The target is a DM13 domain-containing protein from Cyanophyceae.

Target sequence: MKQVIWLLSALTIAMSPTLVKAEDILRGGQLIETGSFIGQGGHTVSGEFQIIKKGEIHYLVLQDNFKFDGAPDPKIGFSLNDEFSEDTLFSGLNLDQGKQIYRLPFDFNPDKYNEVTLWCDKFNADLAEAKY

Starting binder: GFDEKDEKFVVKPFRNLLKMMKKKKAKRKDFENFGRIMIPFSKLATEKQKEKVFKKMEKEAKKV

The predicted pose of the binder on its target:
Amino acid sequence: MKQVIWLLSALTIAMSPTLVKAEDILRGGQLIETGSFIGQGGHTVSGEFQIIKKGEIHYLVLQDNFKFDGAPDPKIGFSLNDEFSEDTLFSGLNLDQGKQIYRLPFDFNPDKYNEVTLWCDKFNADLAEAKY
Amino acid sequence: GFDEKDEKFVVKPFRNLLKMMKKKKAKRKDFENFGRIMIPFSKLATEKQKEKVFKKMEKEAKKV
């Protein structure tokens, strides 16, 4: 038990500078919203997200269990009651799976929306929704 | 352009819409989502690519 805990701590310290920097960004952050993705249009999408607030900045965190079956030009945005607005698109999707951290725009207000949306910008198609 | 990945992508929402219609669970948003895809498809695909995609869609419709 104590030996395993020590080894896990040492592994965390030995991680790449990018992973350490990402952890530093989220340190002391407050969990604001969370939810799970459901694929749309026949897509297979699963996994969880968090919206974390640290200071005045919000971050969207796609968790380790995030998985996406792919699409052309996938981007991330937000919806309110299944109504998507292209104005909410803030980033392309960097990876089809695994943990990812995105800084949201300074003026982002999580209360204006209730869904995280994956959007195919090339074909104007809804790929996935995660309600909160 | 329009490539093989785009071809597979366009057929998938169509197949899903057909399945939802057969189960009587298709909603207006599902039709709208598919309809939005067809606009850039019509602009990006060549006539040969359109013919290939339409044949695949016809084949899927016969399965449902």
């Amino acid at each position: 038990m104590k030996q395993v805990i020590w080894l896990l701590s040492a592994l965390t310290i030995a991680m790449s500078p990018t992973l350490v920097k990402a952890e530093d960004i989220l340190r002391g952050g407050q969990l604001i919203e969370t939810g799970s993705f459901i694929g749309q249009g026949g897509h297979t999408v699963s996994g969880e997200f968090q919206i974390i607030k640290k200071g005045e900045i919000h971050y969207l965190v796609l968790q380790d269990n995030f998985k996406f079956d792919g699409a052309p030009d996938p981007k991330i945005g937000f919806s309110l009651n299944d109504e998507f607005s292209e104005d909410t698109l803030f980033s392309g999707l960097n990876l089809d799976q695994g943990k990812q951290i995105y800084r949201l725009p300074f003026d982002f207000n999580p209360d204006k929306y209730n869904e995280v949306t994956l959007w195919c910008d090339k074909f104007n198609a809804d790929l996935a929704e995660a309600k909160y | 352009g329009f490539d093989e990945k785009d071809e597979k992508f366009v057929v998938k929402p169509f197949r899903n819409l057909l399945k939802m219609m057969k189960k009587k669970k298709a909603k207006r948003k599902d039709f709208e989502n598919f309809g939005r895809i067809m606009i850039p498809f019509s602009k990006l695909a060549t006539e040969k690519q359109k013919e290939k995609v339409f044949k695949k869609m016809e084949k899927e419709a016969k399965k449902v």

All structures and outcomes here are computational predictions, judged at the binding interface, rather than measurements.

## Step 1: N33K and P40V

After N33K and P40V, the binder was predicted to hold the target far more loosely than the starting design did. In the binder's second helix, Asn33 had hydrogen-bonded to the backbone of target Asp126, and Pro40 had rested against target Phe123. The variant could not be placed reliably, leaving the responsible mutation unknown.

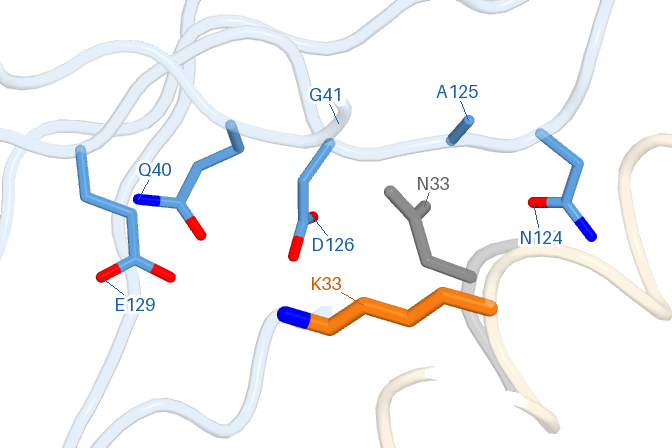
N33K near target Asn124, Ala125 and Asp126, with the old side chain gray, the new one orange and target residues blue. In every panel, a dashed line is a polar contact in that particular model; the description keeps to bonds found in a majority of the models.

## Step 2: D6V and R36H

In summary, D6V with R36H was a large predicted setback. Binder Asp6, in the first helix, had formed a salt bridge with target Lys122, which valine cannot do. Binder Arg36, in the second, had lain against target Trp119 and hydrogen-bonded to the Asn124 backbone. No trustworthy complex emerged, and either change might have been enough.

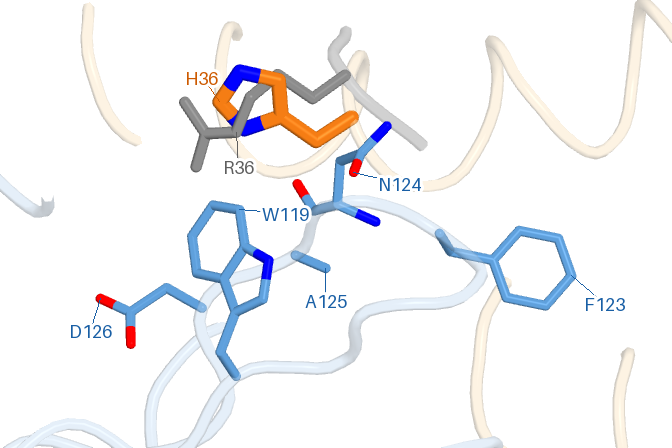
R36H, overlaid on the earlier pose, near target Trp119 and Asn124.

## Step 3: N16D and R36Y

N16D and R36Y likely made the binder far looser than the current lead, with no dependable binding position. Binder Asn16 had sat against the target's Gly41 and Gly42 loop. The pair put a charge there and replaced flexible Arg36 with a rigid ring, effects that could not be separated.

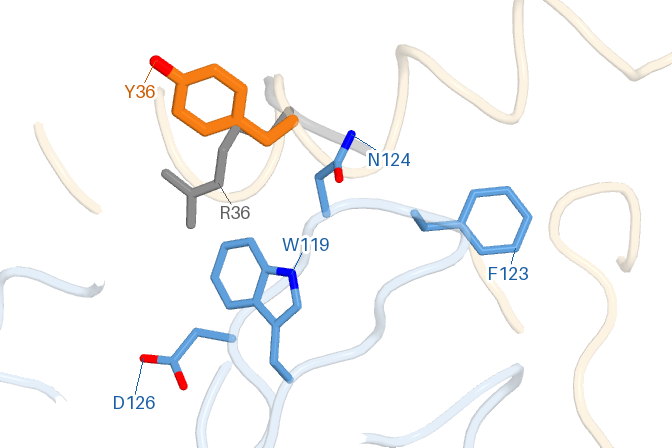
R36Y, overlaid on the earlier pose, near target Trp119 and Asn124.

## Step 4: G1S and I37M

With G1S and I37M, the complex was predicted to form more readily, and this became the current lead. Binder Ser1 kept glycine's backbone hydrogen bond to target Lys122. Met37 only grazed target Phe123, whereas isoleucine had nestled against both Phe123 and Ala125. Binder Asn16 gained a hydrogen bond to the target's Gly42 backbone, while Lys12 lost its salt bridge to target Asp69. These mixed changes did not clearly explain the gain.

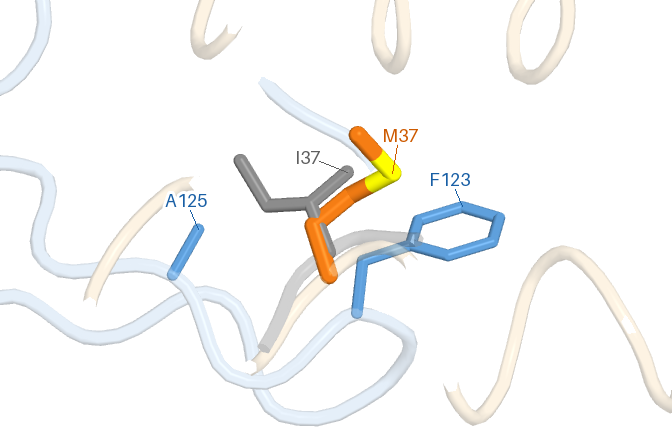
I37M beside target Phe123 and Ala125.

## Step 5: V10D

After V10D, the predicted grip was far weaker than the current lead's, and the binder's placement became uncertain. Val10, in its first helix, had leaned on target Phe123. Aspartate probably failed because covering a carboxylate with an aromatic ring strips away water without supplying a polar partner.

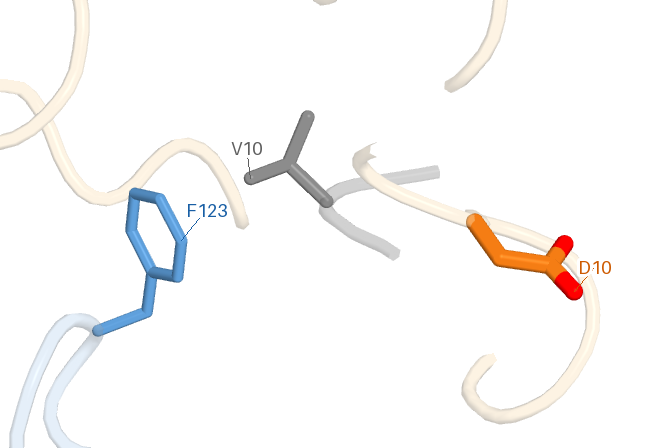
V10D, overlaid on the earlier pose, beside target Phe123.

## Step 6: K29Y and N33L

K29Y with N33L amounted to a large predicted setback, without a reliable complex. In the current lead, binder Lys29 hydrogen-bonded to target Gln40, and Asn33 to the backbone of target Asp126. Leucine's side chain cannot form such a bond and tyrosine has a different geometry, so both anchors may have suffered.

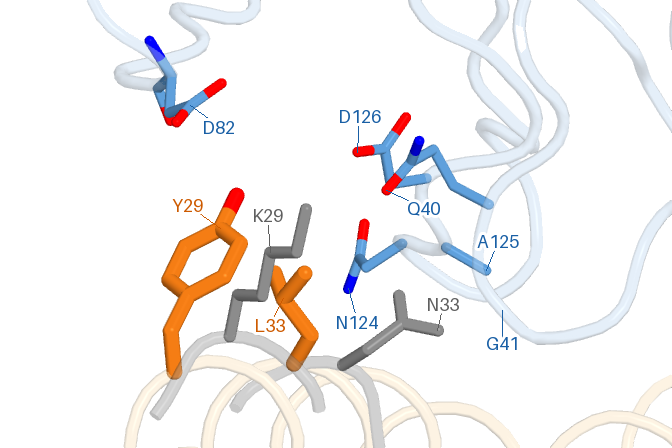
K29Y and N33L, overlaid on the earlier pose, near target Gln40 and Asp126.

## Step 7: K29A and M37I

K29A and M37I likely left the binder far looser, with no settled position on the target. Alanine could not reproduce binder Lys29's hydrogen bond to target Gln40. Since Ile37 had been accommodated in the starting design, losing the lysine was the likelier cause, though it was not tested alone.

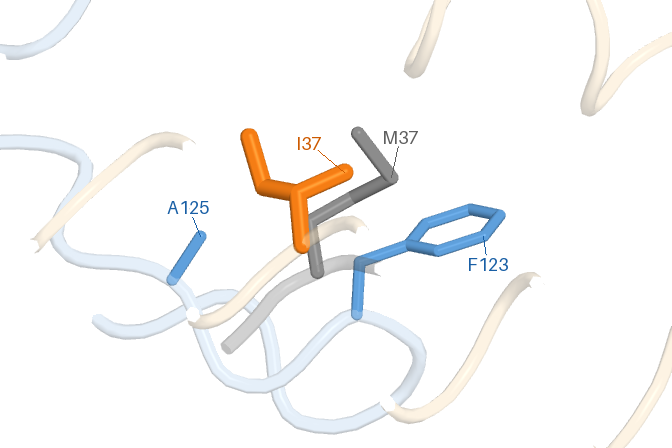
M37I beside target Phe123 and Ala125.

## Step 8: F41I

With F41I, the complex was expected to form less readily. Phe41, in the binder's second helix, had only brushed target Phe123, and isoleucine actually made fuller contact, so the contacts did not explain the loss. The ring may have helped support the binder's own fold.

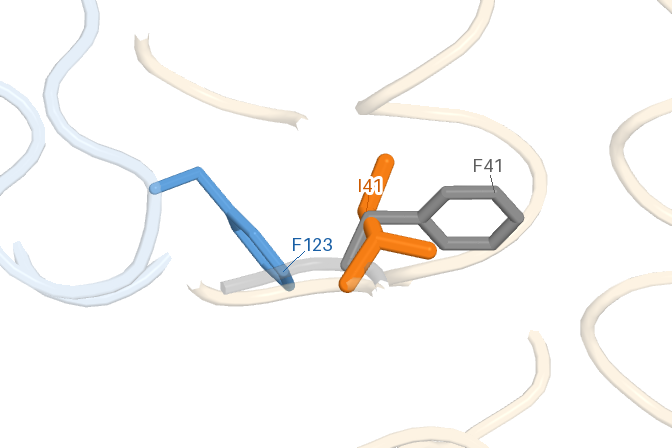
F41I beside target Phe123.

## Step 9: F9L and R36K

After F9L and R36K, the modelled hold was far looser, and the binder could not be positioned with confidence. Its Phe9 had filled a pocket lined by target His43, Ala71, Pro72, Cys120, Phe123, Ala125 and Leu127. Leucine offers less surface there, and lysine lacks Arg36's flat guanidinium group, so both conservative-looking changes could have contributed.

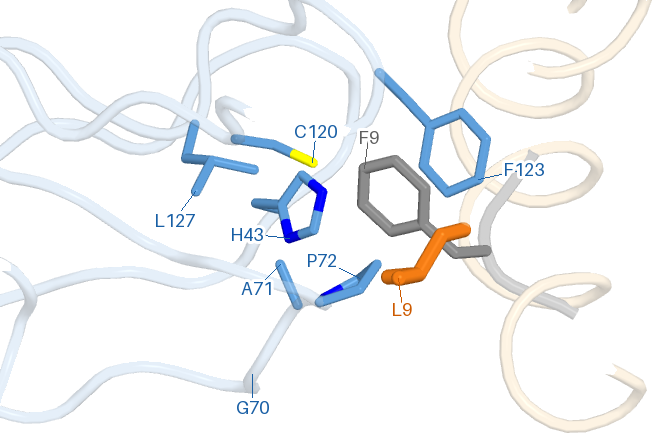
F9L, overlaid on the earlier pose, among target His43, Pro72, Cys120, Phe123 and Leu127.

## Step 10: R36H

R36H alone came out as a large predicted setback, again without a credible complex. Histidine is shorter and mostly uncharged, and probably could not match binder Arg36 in lying along target Trp119 while bonding to the Asn124 backbone. This mutation could therefore have accounted for step 2 without D6V.

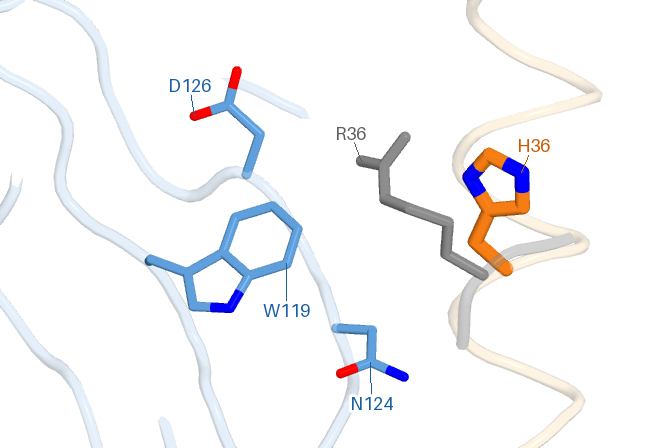
R36H near target Trp119, Asn124 and Asp126.

## Step 11: M37I and P40S

M37I and P40S likely made the binder far tighter, and the variant became the current lead. Binder Pro40 had only nonpolar contact with target Lys122 and Phe123. Serine stayed against Phe123 and hydrogen-bonded to its backbone and to Asn124, while the restored Ile37 met target Ala125. Binder Lys12 and Lys29 formed salt bridges to target Asp69 and Asp82, though Phe9 shifted toward target Gly70 and away from Cys120, Ala125 and Leu127.

A small hydroxyl plausibly suited this polar edge, and removing proline may have steadied the helix. Neither mutation was tested alone, however.

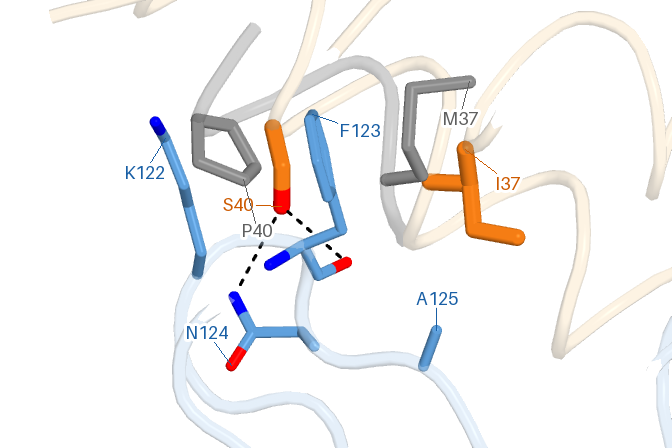
P40S and M37I near target Lys122, Phe123, Asn124 and Ala125.

## Step 12: N16L

With N16L, the complex was predicted to form far less readily. Leucine touched target Gly41 and Gly42 just as asparagine had, and binder Lys12 lost its salt bridge to target Asp69. That bridge had also vanished in the favorable step 4, so it was an incomplete explanation. The glycines' exposed backbone probably preferred a neighbor capable of hydrogen bonding.

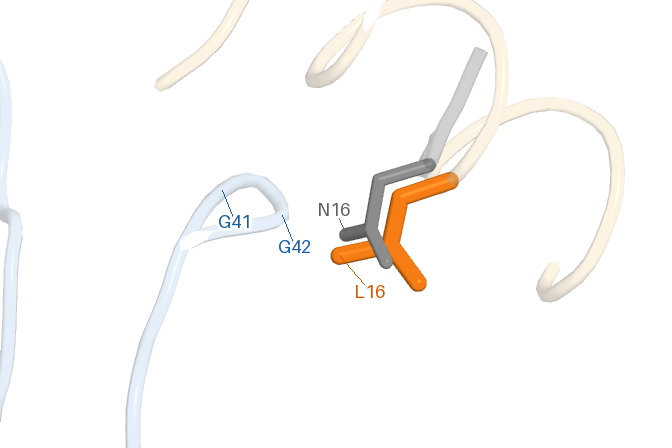
N16L beside target Gly41 and Gly42.

## Step 13: K12E and N33Q

After K12E and N33Q, the binder was predicted to hold on far more loosely. Its Glu12 made no stable target contact where lysine had paired with Asp69, consistent with charge repulsion. Gln33 kept the bond to the target's Asp126 backbone and also touched Ala125. Elsewhere, binder Lys29, Arg36 and Ser40 lost interactions with target Glu129, Trp119 and the Phe123 backbone, respectively. Charge reversal was the obvious suspect, but the longer glutamine may also have disturbed its neighbors.

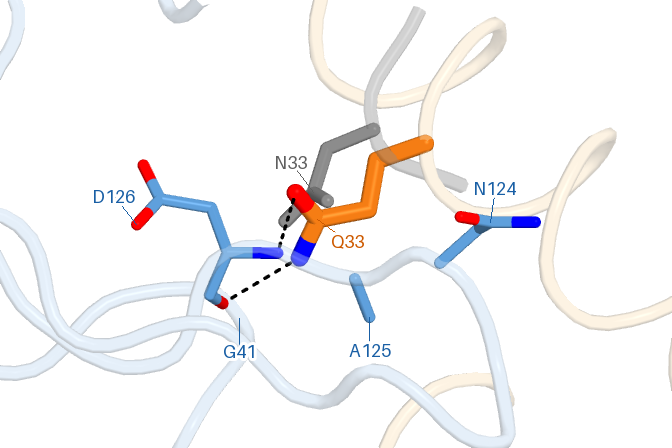
N33Q near target Ala125 and Asp126.

## Step 14: E32I and R36K

Together, E32I and R36K were a large predicted setback. Binder position 32 made no lasting target contact before or after. Lys36 merely skimmed target Phe123 and Asn124, lacking arginine's backbone hydrogen bond and contact with Trp119, and binder Ser40 lost its bond to target Asn124. This suggested that positive charge alone could not replace arginine, although an indirect effect of E32I remained possible.

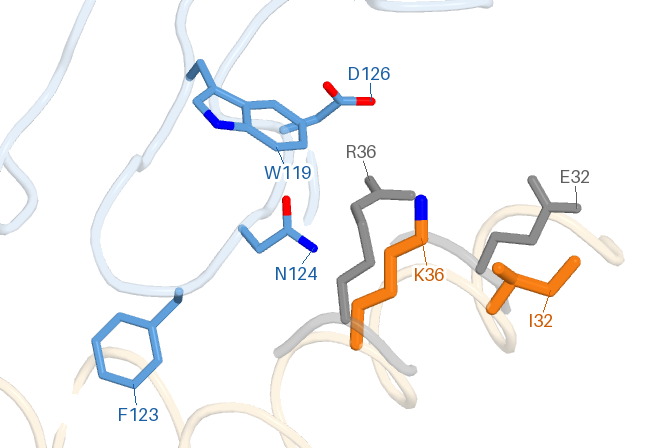
R36K and E32I near target Trp119, Phe123 and Asn124.

## Step 15: K12I and S40D

K12I and S40D likely made the binder far looser, leaving its placement unresolved. Isoleucine could not form binder Lys12's salt bridge to target Asp69. Aspartate, normally only a hydrogen-bond acceptor, could not donate as Ser40's hydroxyl may have done to the target's Phe123 backbone. Either loss could have mattered.

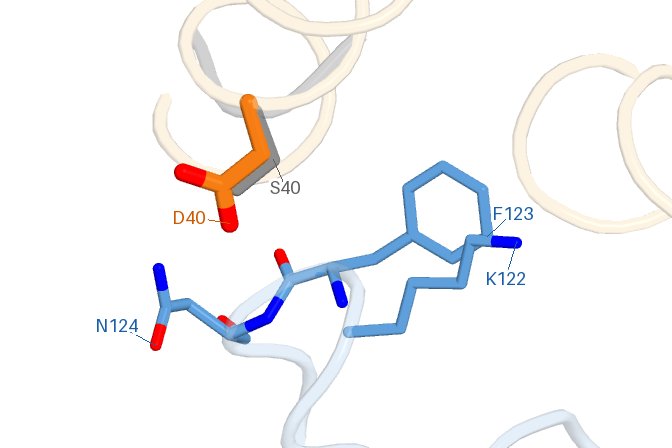
S40D, overlaid on the earlier pose, near target Lys122, Phe123 and Asn124.

## Step 16: P13N

With P13N, the complex was expected to form more readily, giving a new current lead. Pro13, in the binder's first helix, had scarcely reached target Gly41, whereas asparagine hydrogen-bonded to target His43. Binder Phe9 left target Gly70 and regained Cys120, Ala125 and Leu127, although Asn16 lost some contact with target Gly41 and Lys29 its bridge to Asp82. The new bond, a more regular helix and the reseated ring probably outweighed those losses.

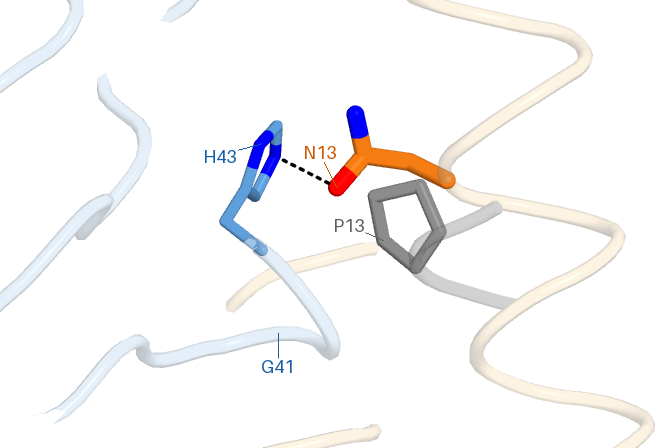
P13N near target Gly41 and His43.

## Step 17: I37T

After I37T, the predicted hold was about as tight as that of the current lead, which was retained. Binder Ile37 had touched target Phe123 and Ala125. Threonine kept Phe123 and hydrogen-bonded to its backbone, but both it and Asn33 lost contact with Ala125. The polar gain apparently balanced the nonpolar loss.

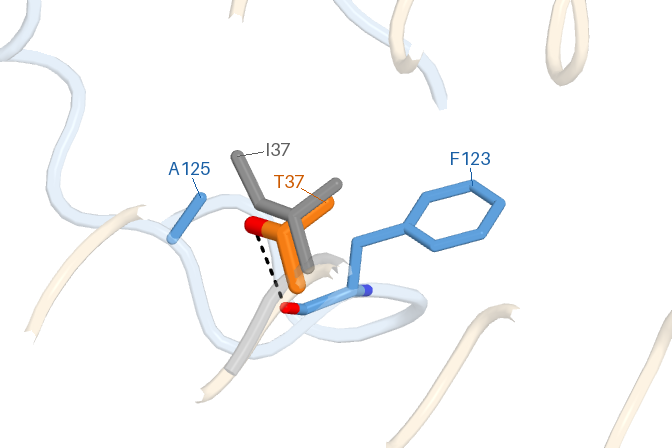
I37T beside target Phe123 and Ala125.

## Step 18: F9L and N33H

On balance, F9L with N33H was a predicted setback. Binder Leu9 still reached target Pro72, Cys120 and Phe123, but not His43, Ala71, Ala125 or Leu127. His33 preserved asparagine's contacts, including the bond to the target's Asp126 backbone. Binder Asp6 and Lys12 gained contacts, while Asn16 and Lys29 lost hydrogen bonds to target Gly41 and Gln40. An underfilled pocket seemed the likeliest cause, though the mutations were not separated.

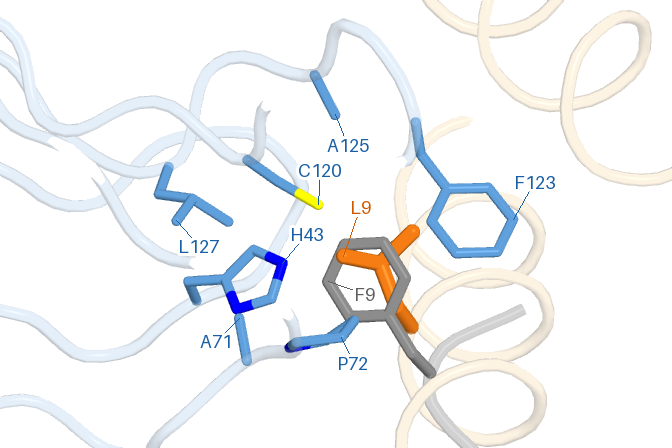
F9L among target His43, Ala71, Pro72, Cys120, Phe123, Ala125 and Leu127.

## Step 19: V10I and N13D

V10I and N13D likely made the binder neither tighter nor looser, and were not carried forward. Binder Ile10 met target Phe123 as valine had, and Asp13 kept the hydrogen bond to target His43 while resting against it. Binder Phe9 lost touch with target Ala125, but both mutations seemed to preserve the essential local chemistry.

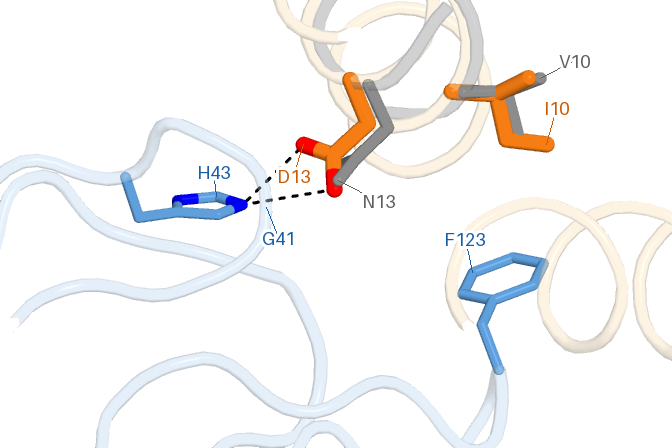
N13D and V10I near target His43 and Phe123.

## What this target wants

The best design came from step 16 and differed from the start by G1S, P13N and P40S. It was predicted to bind far better, with a confidently modelled interface.

Final binder: SFDEKDEKFVVKNFRNLLKMMKKKKAKRKDFENFGRIMISFSKLATEKQKEKVFKKMEKEAKKV

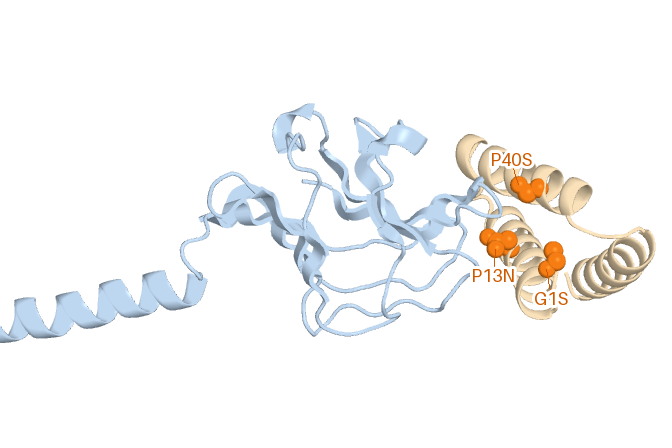
The final complex, with the target pale blue, the binder pale orange and side chains that differ from the start shown as orange spheres.

The predictions favored a nonpolar center: binder Phe9 filling the pocket between target His43, Pro72, Cys120 and Leu127, with Phe2, Val10, Ile37 and Leu44 gathered around target Phe123. Isoleucine at binder position 10 appeared tolerable, as did threonine at 37, while phenylalanine was preferred at 41.

Around that center, they favored well-placed polar groups. Binder Arg36 bonded to the target's Asn124 backbone, and every variant replacing it fared far worse. Position 40 suited a small hydroxyl near target Asn124, 33 a hydrogen-bond donor for the Asp126 backbone, 13 asparagine or aspartate facing His43, and 16 asparagine beside the glycine loop. Binder Asp6, Lys12 and Lys29 complemented target Lys122, Asp69 and Gln40, although these positions were only ever changed alongside others.

The clearest things to avoid in the binder were aspartate at 10, leucine at 16, histidine at 36 and isoleucine at 41, each unfavorable alone. Less directly, the predictions also argued against shrinking Phe9, removing either lysine, or keeping the helical prolines at 13 and 40.